The site on this bacterial DUF190 domain-containing protein posed a problem of mixed chemistry. Its helices and loops presented acidic and basic side chains close together, with small nonpolar patches between them, so a charged group approaching one partner risked repulsion from the next. The binder was a nanobody, numbered sequentially along its chain, as was the target.

Target sequence: MDGAFLRFYVHEGDRLHGKPAWEWLLARANELGIRGGSAFRAMAGFGQHRVLHEDRFFELAGTLTVEVEFIVDDAEAQRLLDIVAQEKLRVFYARIPASFGVIEG

Starting nanobody: QVQLVESGGGLVQAGGSLRLSCAASGFTDPIDAMRWYRQAPGKEREWVAAIFVSDGATYYADSVKGRFTISRDNAKNTVYLQMNSLKPEDTAVYYCNVQTRRRDGDTDDYWGQGTQVTVSA

Backbone model:
Amino acid sequence: MDGAFLRFYVHEGDRLHGKPAWEWLLARANELGIRGGSAFRAMAGFGQHRVLHEDRFFELAGTLTVEVEFIVDDAEAQRLLDIVAQEKLRVFYARIPASFGVIEG
Amino acid sequence: QVQLVESGGGLVQAGGSLRLSCAASGFTDPIDAMRWYRQAPGKEREWVAAIFVSDGATYYADSVKGRFTISRDNAKNTVYLQMNSLKPEDTAVYYCNVQTRRRDGDTDDYWGQGTQVTVSA
Repeated sequence: MDGAFLRFYVHEGDRLHGKPAWEWLLARANELGIRGGSAFRAMAGFGQHRVLHEDRFFELAGTLTVEVEFIVDDAEAQRLLDIVAQEKLRVFYARIPASFGVIEG
Repeated sequence: QVQLVESGGGLVQAGGSLRLSCAASGFTDPIDAMRWYRQAPGKEREWVAAIFVSDGATYYADSVKGRFTISRDNAKNTVYLQMNSLKPEDTAVYYCNVQTRRRDGDTDDYWGQGTQVTVSA
């Protein structure tokens, strides 16, 4: 299969439709029939403002990046990007060309 | 016996039109999406268009937007690609792809053998 590795960068504190943005994105992709997705919480990072964010107990809650990732074909990538584009949330993403498949047991 | 049979390919002059068909049969799992891909000599296979069964939504590669239209006949499990304003760079073998979804949520992909489209200057 040819397609893309699609990665969204959202903040822990971002919310859409009453839930964390990372959770909304996973649920919405699942509703669309996208094959799978994962969310990963960053331990540290920085963005365009060059302010370093770190995962510390009880500090900076909601400022760290959650990377939400999908392996998709090109049609699924367009479908998901279109749905995210309809929301009032500024989201950085990468669409990385990829080949993917399942190794048969 | 899952079968995908493409037809409608051929030789056409630049600016002309062709309609590709892909007849799908033998599927026991629900079809989730139907797609067209193409592969020109010496190039990687590329996606062209898709239609999703649940809502009828269609999507196109930038290189074909406005010129190609994907559609589906639900009664016949047939997907079509109407190709207008054809250019020599559209010359390729065109492949049908069908995605099914099982009850456990896993998907399977099926491919046709392809049909040749040649666009002459």

All structures and outcomes were computed, and none was verified experimentally. In the starting model, the binder's Trp47, Phe52 and Tyr59 lay along the target helix spanning Asp74 to Arg79. Binder Arg35, Asp55 and Asp109 formed salt bridges with target Asp73, Arg79 and Arg35, respectively. Each round mutated the reference, meaning the best design up to that point, and was judged against it.

With F52W, the complex was predicted to be less stable. In CDR2, Phe52 had rested on the target's Ala75, Glu76 and Arg79. The larger indole gave no reliable binding geometry, leaving the cause unresolved.

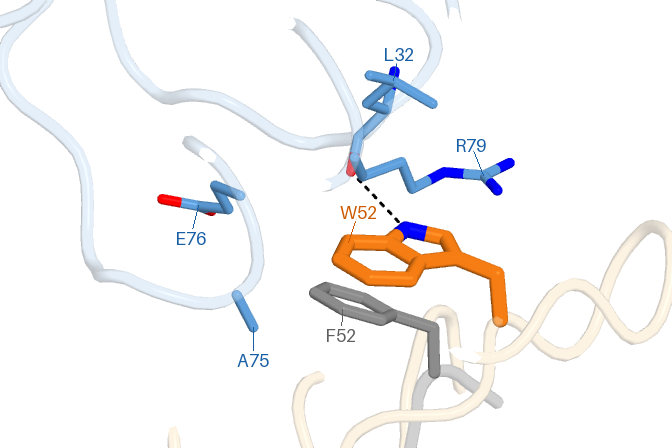
F52W beside target Leu32, Ala75, Glu76 and Arg79, with the old side chain gray, the new one orange and target residues blue. The close-ups each come from a single predicted structure, whose polar contacts are dashed; a bond that most other predictions lack is treated as absent in the text.

The combination of R35H, F52Y and A57S was computed to be strongly unfavorable, and the binder could not be placed with confidence. Shorter and mostly neutral, histidine would probably not preserve the bridge from binder Arg35 to target Asp73, although the hydroxyls added in CDR2 may also have contributed.

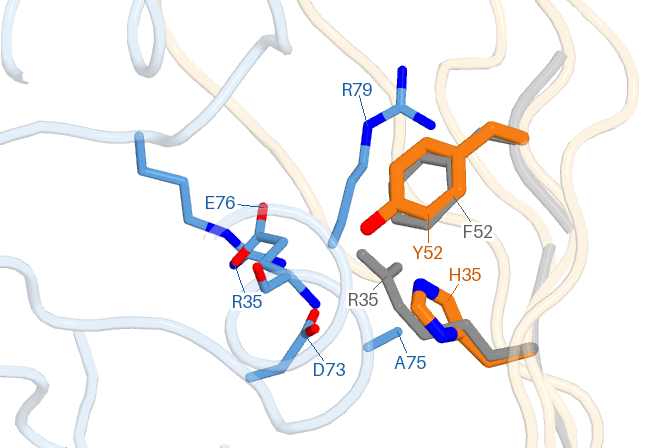
F52Y and R35H, superimposed on the reference pose, near target Arg35, Asp73, Glu76 and Arg79.

The binder bearing D32I, F52W and T107I was predicted to bind better and became the reference. Where Asp32 and Thr107 had only grazed the target, both isoleucines packed on its Gly33, and Ile107 also lay against target Arg35 and hydrogen-bonded to its backbone. Trp52 retained the phenylalanine's contacts and added a hydrogen bond to the target's Leu32 backbone. Elsewhere, binder Tyr59 reached target Asp82, and binder Arg35 traded its proximity to target Arg35 for a bridge to Glu76, while binder Arg101 left Gly33. No single mutation could be credited, but the value of tryptophan evidently depended on context.

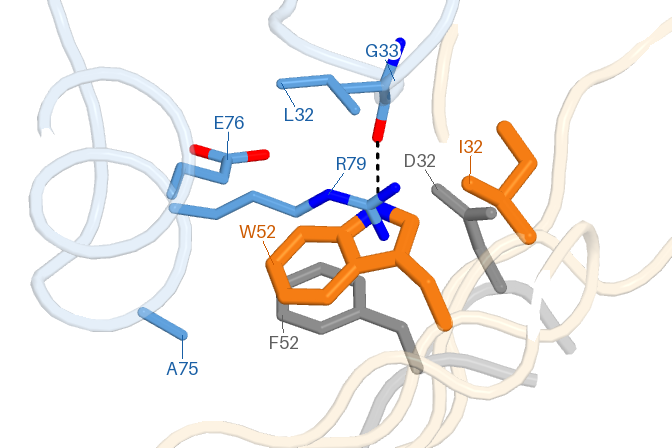
F52W and D32I with target Leu32, Gly33, Ala75, Glu76 and Arg79.

For Q99R, the modelled verdict was improved binding, and the mutation was carried forward. In CDR3, Gln99 had hydrogen-bonded to target Glu76, whereas arginine formed salt bridges with both Asp73 and Glu76. Pairing with two carboxylates apparently outweighed the nearby positive charge of target Arg35 and the loss of binder Arg35's bridge to Glu76.

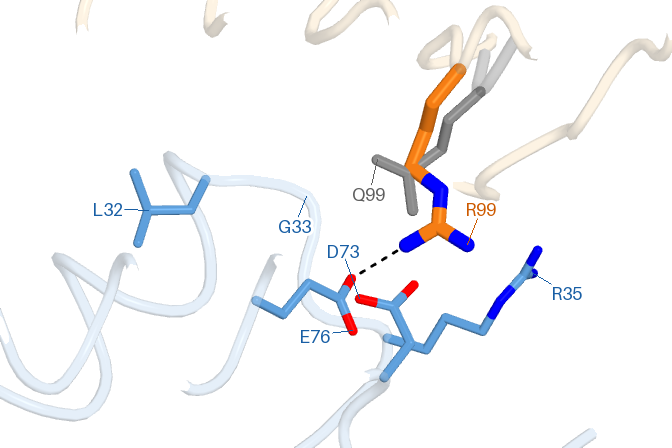
Q99R among target Arg35, Asp73 and Glu76.

Examination of A33L returned a prediction of essentially unchanged binding, and it was not retained. Neither side chain at this CDR1 position touched the target consistently, although binder Arg99 gained a hydrogen bond to the target's Gly33 backbone.

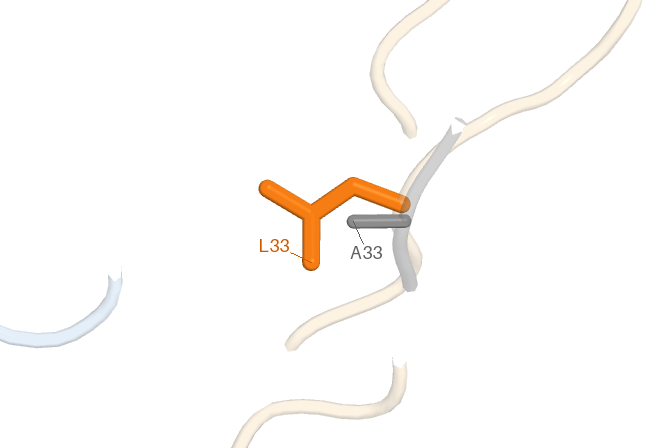
A33L, with no target residue near enough to be drawn.

On acquiring R101Y, the binder was expected to form a less stable complex. Arg101 in CDR3 had donated a hydrogen bond to the backbone of target Asn30, which tyrosine merely brushed. A flexible donor seemed better suited to this spot than a rigid ring.

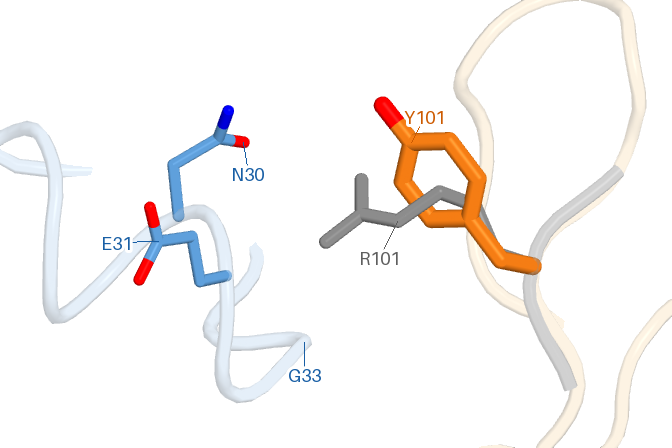
R101Y beside target Asn30, Glu31 and Gly33.

S54F was computed to be favorable and entered the reference. Ser54 in CDR2 had scarcely reached target Arg79, while phenylalanine packed against both Arg79 and Leu32. The ring plausibly supplied a broad nonpolar face to cover the leucine and the arginine's long side chain.

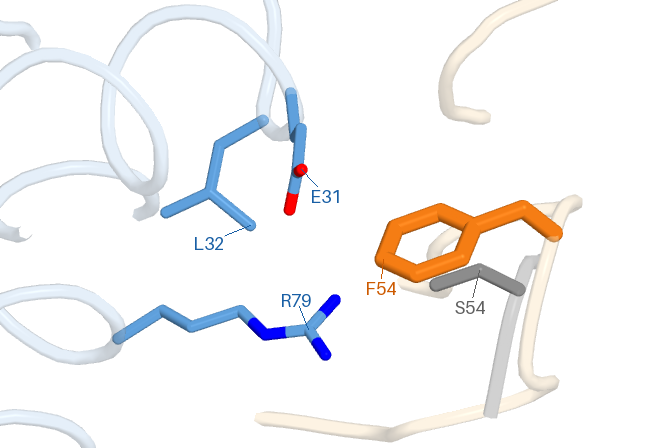
S54F with target Glu31, Leu32 and Arg79.

The variant carrying W52P was predicted to bind far worse and had no well-defined placement. Trp52 had contacted the target's Leu32, Ala75, Glu76 and Arg79. Proline could offer neither that surface nor a hydrogen-bond donor, and may have distorted CDR2.

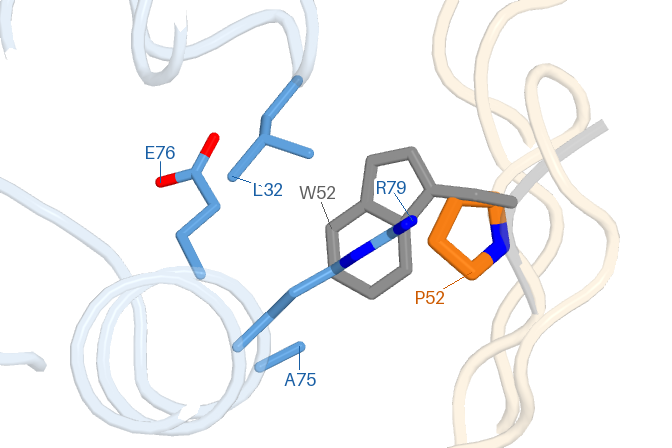
W52P, overlaid on the reference pose, near target Leu32, Ala75, Glu76 and Arg79.

The computed verdict on A57D was reduced binding. Ala57 in CDR2 had made marginal contact with target Arg79. Aspartate packed against that residue and formed a salt bridge, but binder Ile32 lost its contact with target Gly33. Because binder Asp55 already paired with Arg79, a second carboxylate may not have repaid the cost of shedding its water.

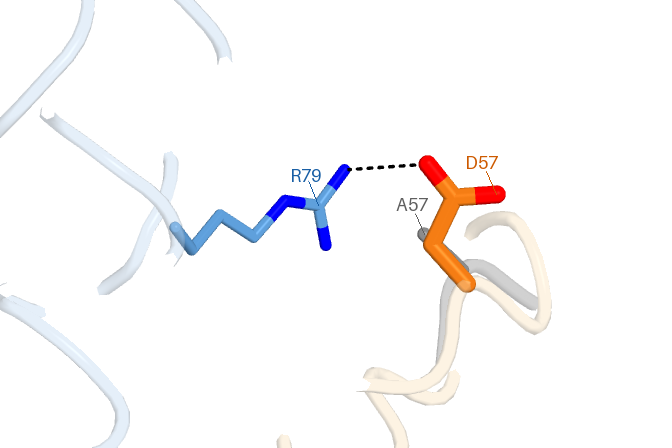
A57D next to target Arg79.

When D55L, Y59E and R99N were examined together, the prediction was much weaker binding, with no dependable docking arrangement. The set removed the side chains that bridged to target Arg79, Asp73 and Glu76, and put a carboxylate where tyrosine had met target Asp82. Their separate costs could not be distinguished.

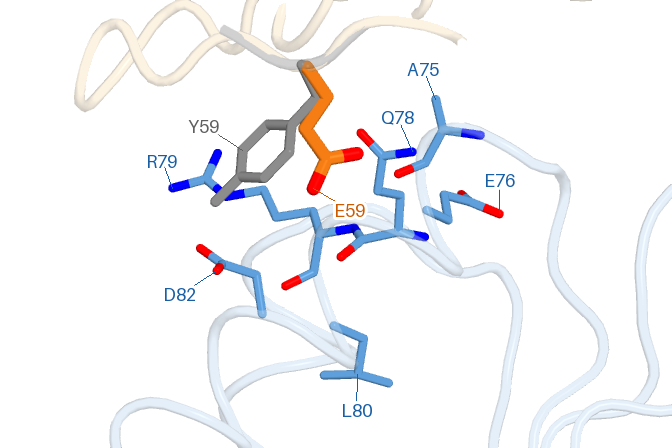
Y59E, superimposed on the reference pose, near target Gln78, Arg79 and Asp82.

Given F54V, the modelled complex was less stable. Valine lost the phenylalanine's packing on target Leu32 and Arg79 and made no lasting contact of its own. Together with the earlier serine, this suggested that reach mattered as well as hydrophobicity.

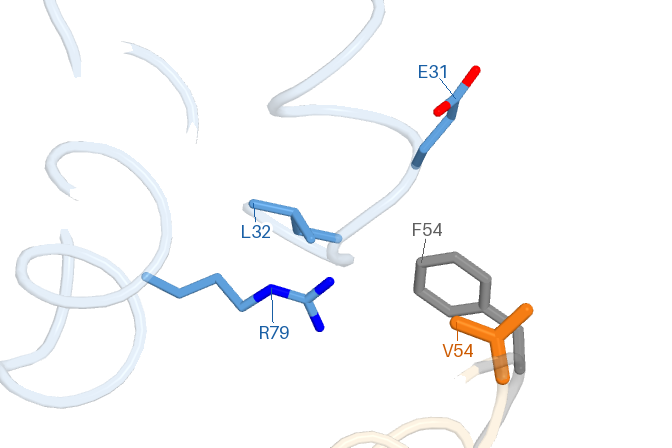
F54V facing target Glu31, Leu32 and Arg79.

Combining W52F, R103S and I107Y was predicted to be highly unfavorable and left the binder's position uncertain. Phenylalanine lacked the donor with which Trp52 bonded to the target's Leu32 backbone, and tyrosine may have fitted poorly where Ile107 met target Gly33 and Arg35. Binder Arg103 had made no persistent contact, but its role was not isolated.

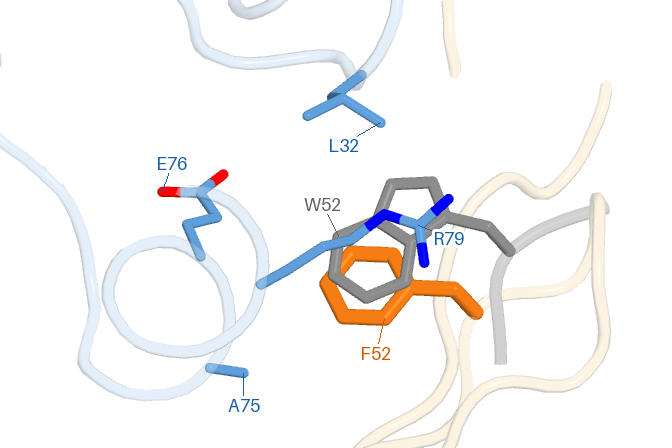
W52F beside target Leu32, Ala75, Glu76 and Arg79.

The binder with Y59P was expected to bind less well than the reference. Proline still touched target Gln78 and Arg79 but lacked the tyrosine's packing and hydrogen bond at Asp82. Binder Ala57 settled onto Arg79, while binder Tyr60 lost its backbone hydrogen bond to Gln78 and binder Ile32 left Gly33, suggesting a wider shift.

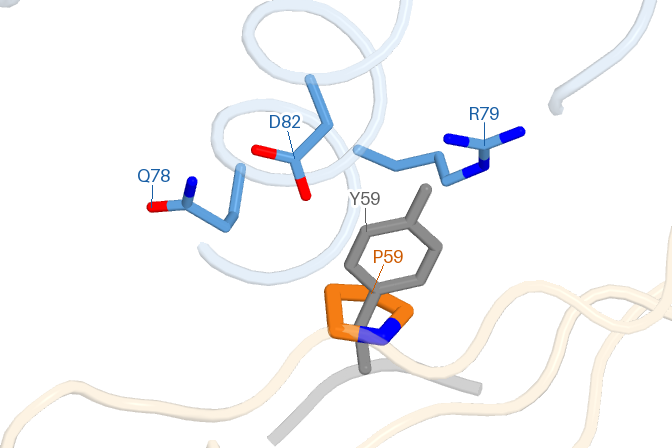
Y59P with target Gln78, Arg79 and Asp82.

For R35N, A50I and Y59W, the predicted verdict was sharply reduced binding, and no trustworthy complex emerged. Asparagine could not form a salt bridge with target Asp73. Isoleucine added bulk where Ala50 had skimmed target Ala75, and tryptophan removed the hydroxyl available to target Asp82. Any of these could have contributed.

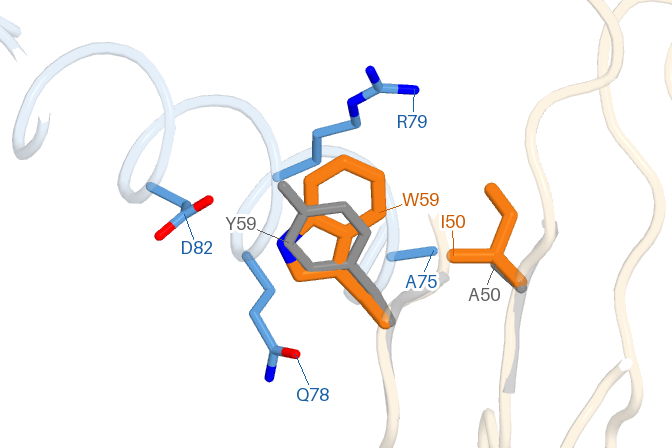
Y59W and A50I, laid onto the reference pose, near target Ala75, Gln78, Arg79 and Asp82.

Assessment of F54L, D55E and Y59W predicted a large loss of binding, without a credible orientation. All three replaced CDR2 residues contacting target Arg79. Preserving nonpolar, acidic and aromatic character did not suffice, which hinted that exact shape and length mattered for at least one of them.

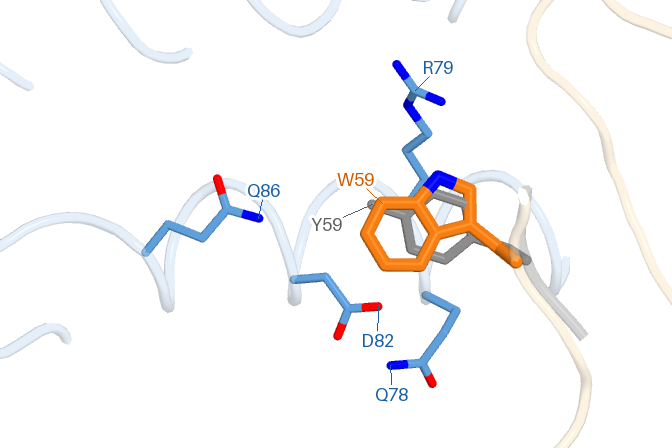
Y59W near target Gln78, Arg79, Asp82 and Gln86.

With F54I, D55N and R99P, the complex was computed to be far less stable, and its geometry was indeterminate. The mutations removed the ring over target Leu32 and the charges paired with target Arg79, Asp73 and Glu76. Proline may also have strained CDR3.

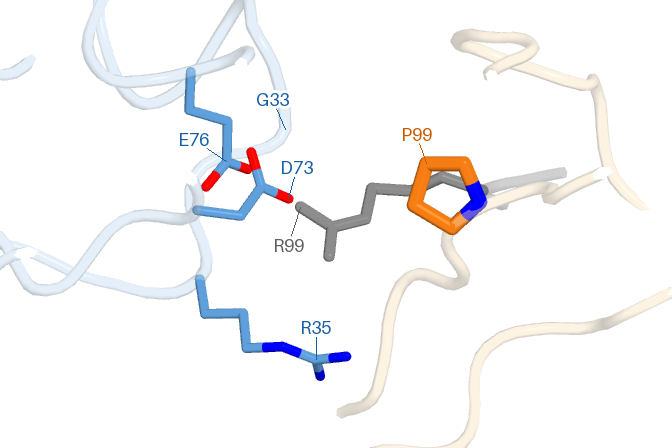
R99P, overlaid on the reference pose, near target Gly33, Arg35, Asp73 and Glu76.

Y59L was modelled as unfavorable. Like proline, leucine kept contact with target Gln78 and Arg79 but not Asp82, and the bond from binder Tyr60 to Gln78 again disappeared. Binder Trp52 also lost its packing on target Glu76. Tyrosine's length and hydroxyl therefore appeared useful here.

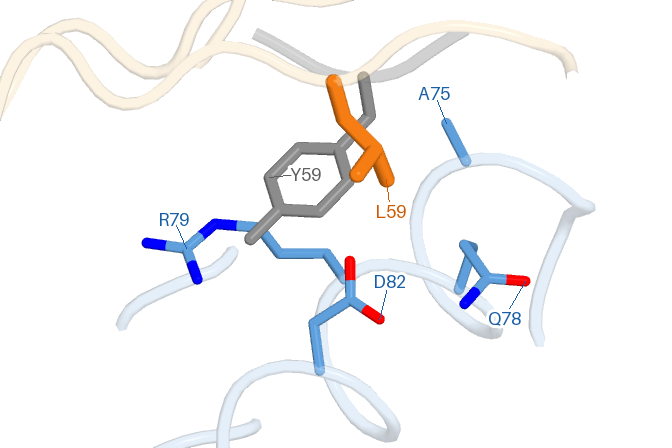
Y59L beside target Ala75, Gln78, Arg79 and Asp82.

The best design overall carried D32I, F52W, S54F, Q99R and T107I. It was predicted to bind far better than the starting nanobody, through a confidently modelled interface.

Final nanobody: QVQLVESGGGLVQAGGSLRLSCAASGFTDPIIAMRWYRQAPGKEREWVAAIWVFDGATYYADSVKGRFTISRDNAKNTVYLQMNSLKPEDTAVYYCNVRTRRRDGDIDDYWGQGTQVTVSA

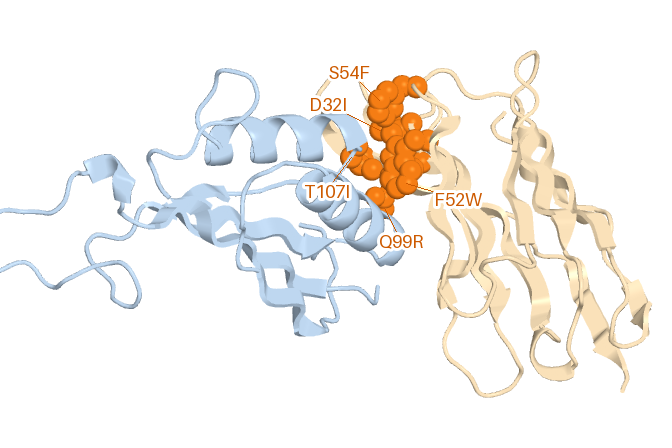
The final complex, with the target pale blue, the binder pale orange and the side chains that differed from the start as orange spheres.

Overall, the predictions favored an aromatic surface along the target helix and neighboring Leu32, built from binder Trp47, Trp52, Phe54 and Tyr59, the last also hydrogen-bonding to target Asp82. Tryptophan at 52 was favored only in combination, having arrived with the isoleucines at 32 and 107 that covered target Gly33. Polar anchors surrounded this surface: arginine at binder position 99 for target Asp73 and Glu76, at 35 for Asp73 and at 101 for the Asn30 backbone, and aspartate at 55 and 109 for target Arg79 and Arg35. Of these, only positions 99 and 101 were tested singly. The predictions disfavored proline at binder position 52, small side chains at 54, aliphatic replacements at 59, tyrosine at 101, an extra acid at 57, and combined mutations that stripped away established salt bridges.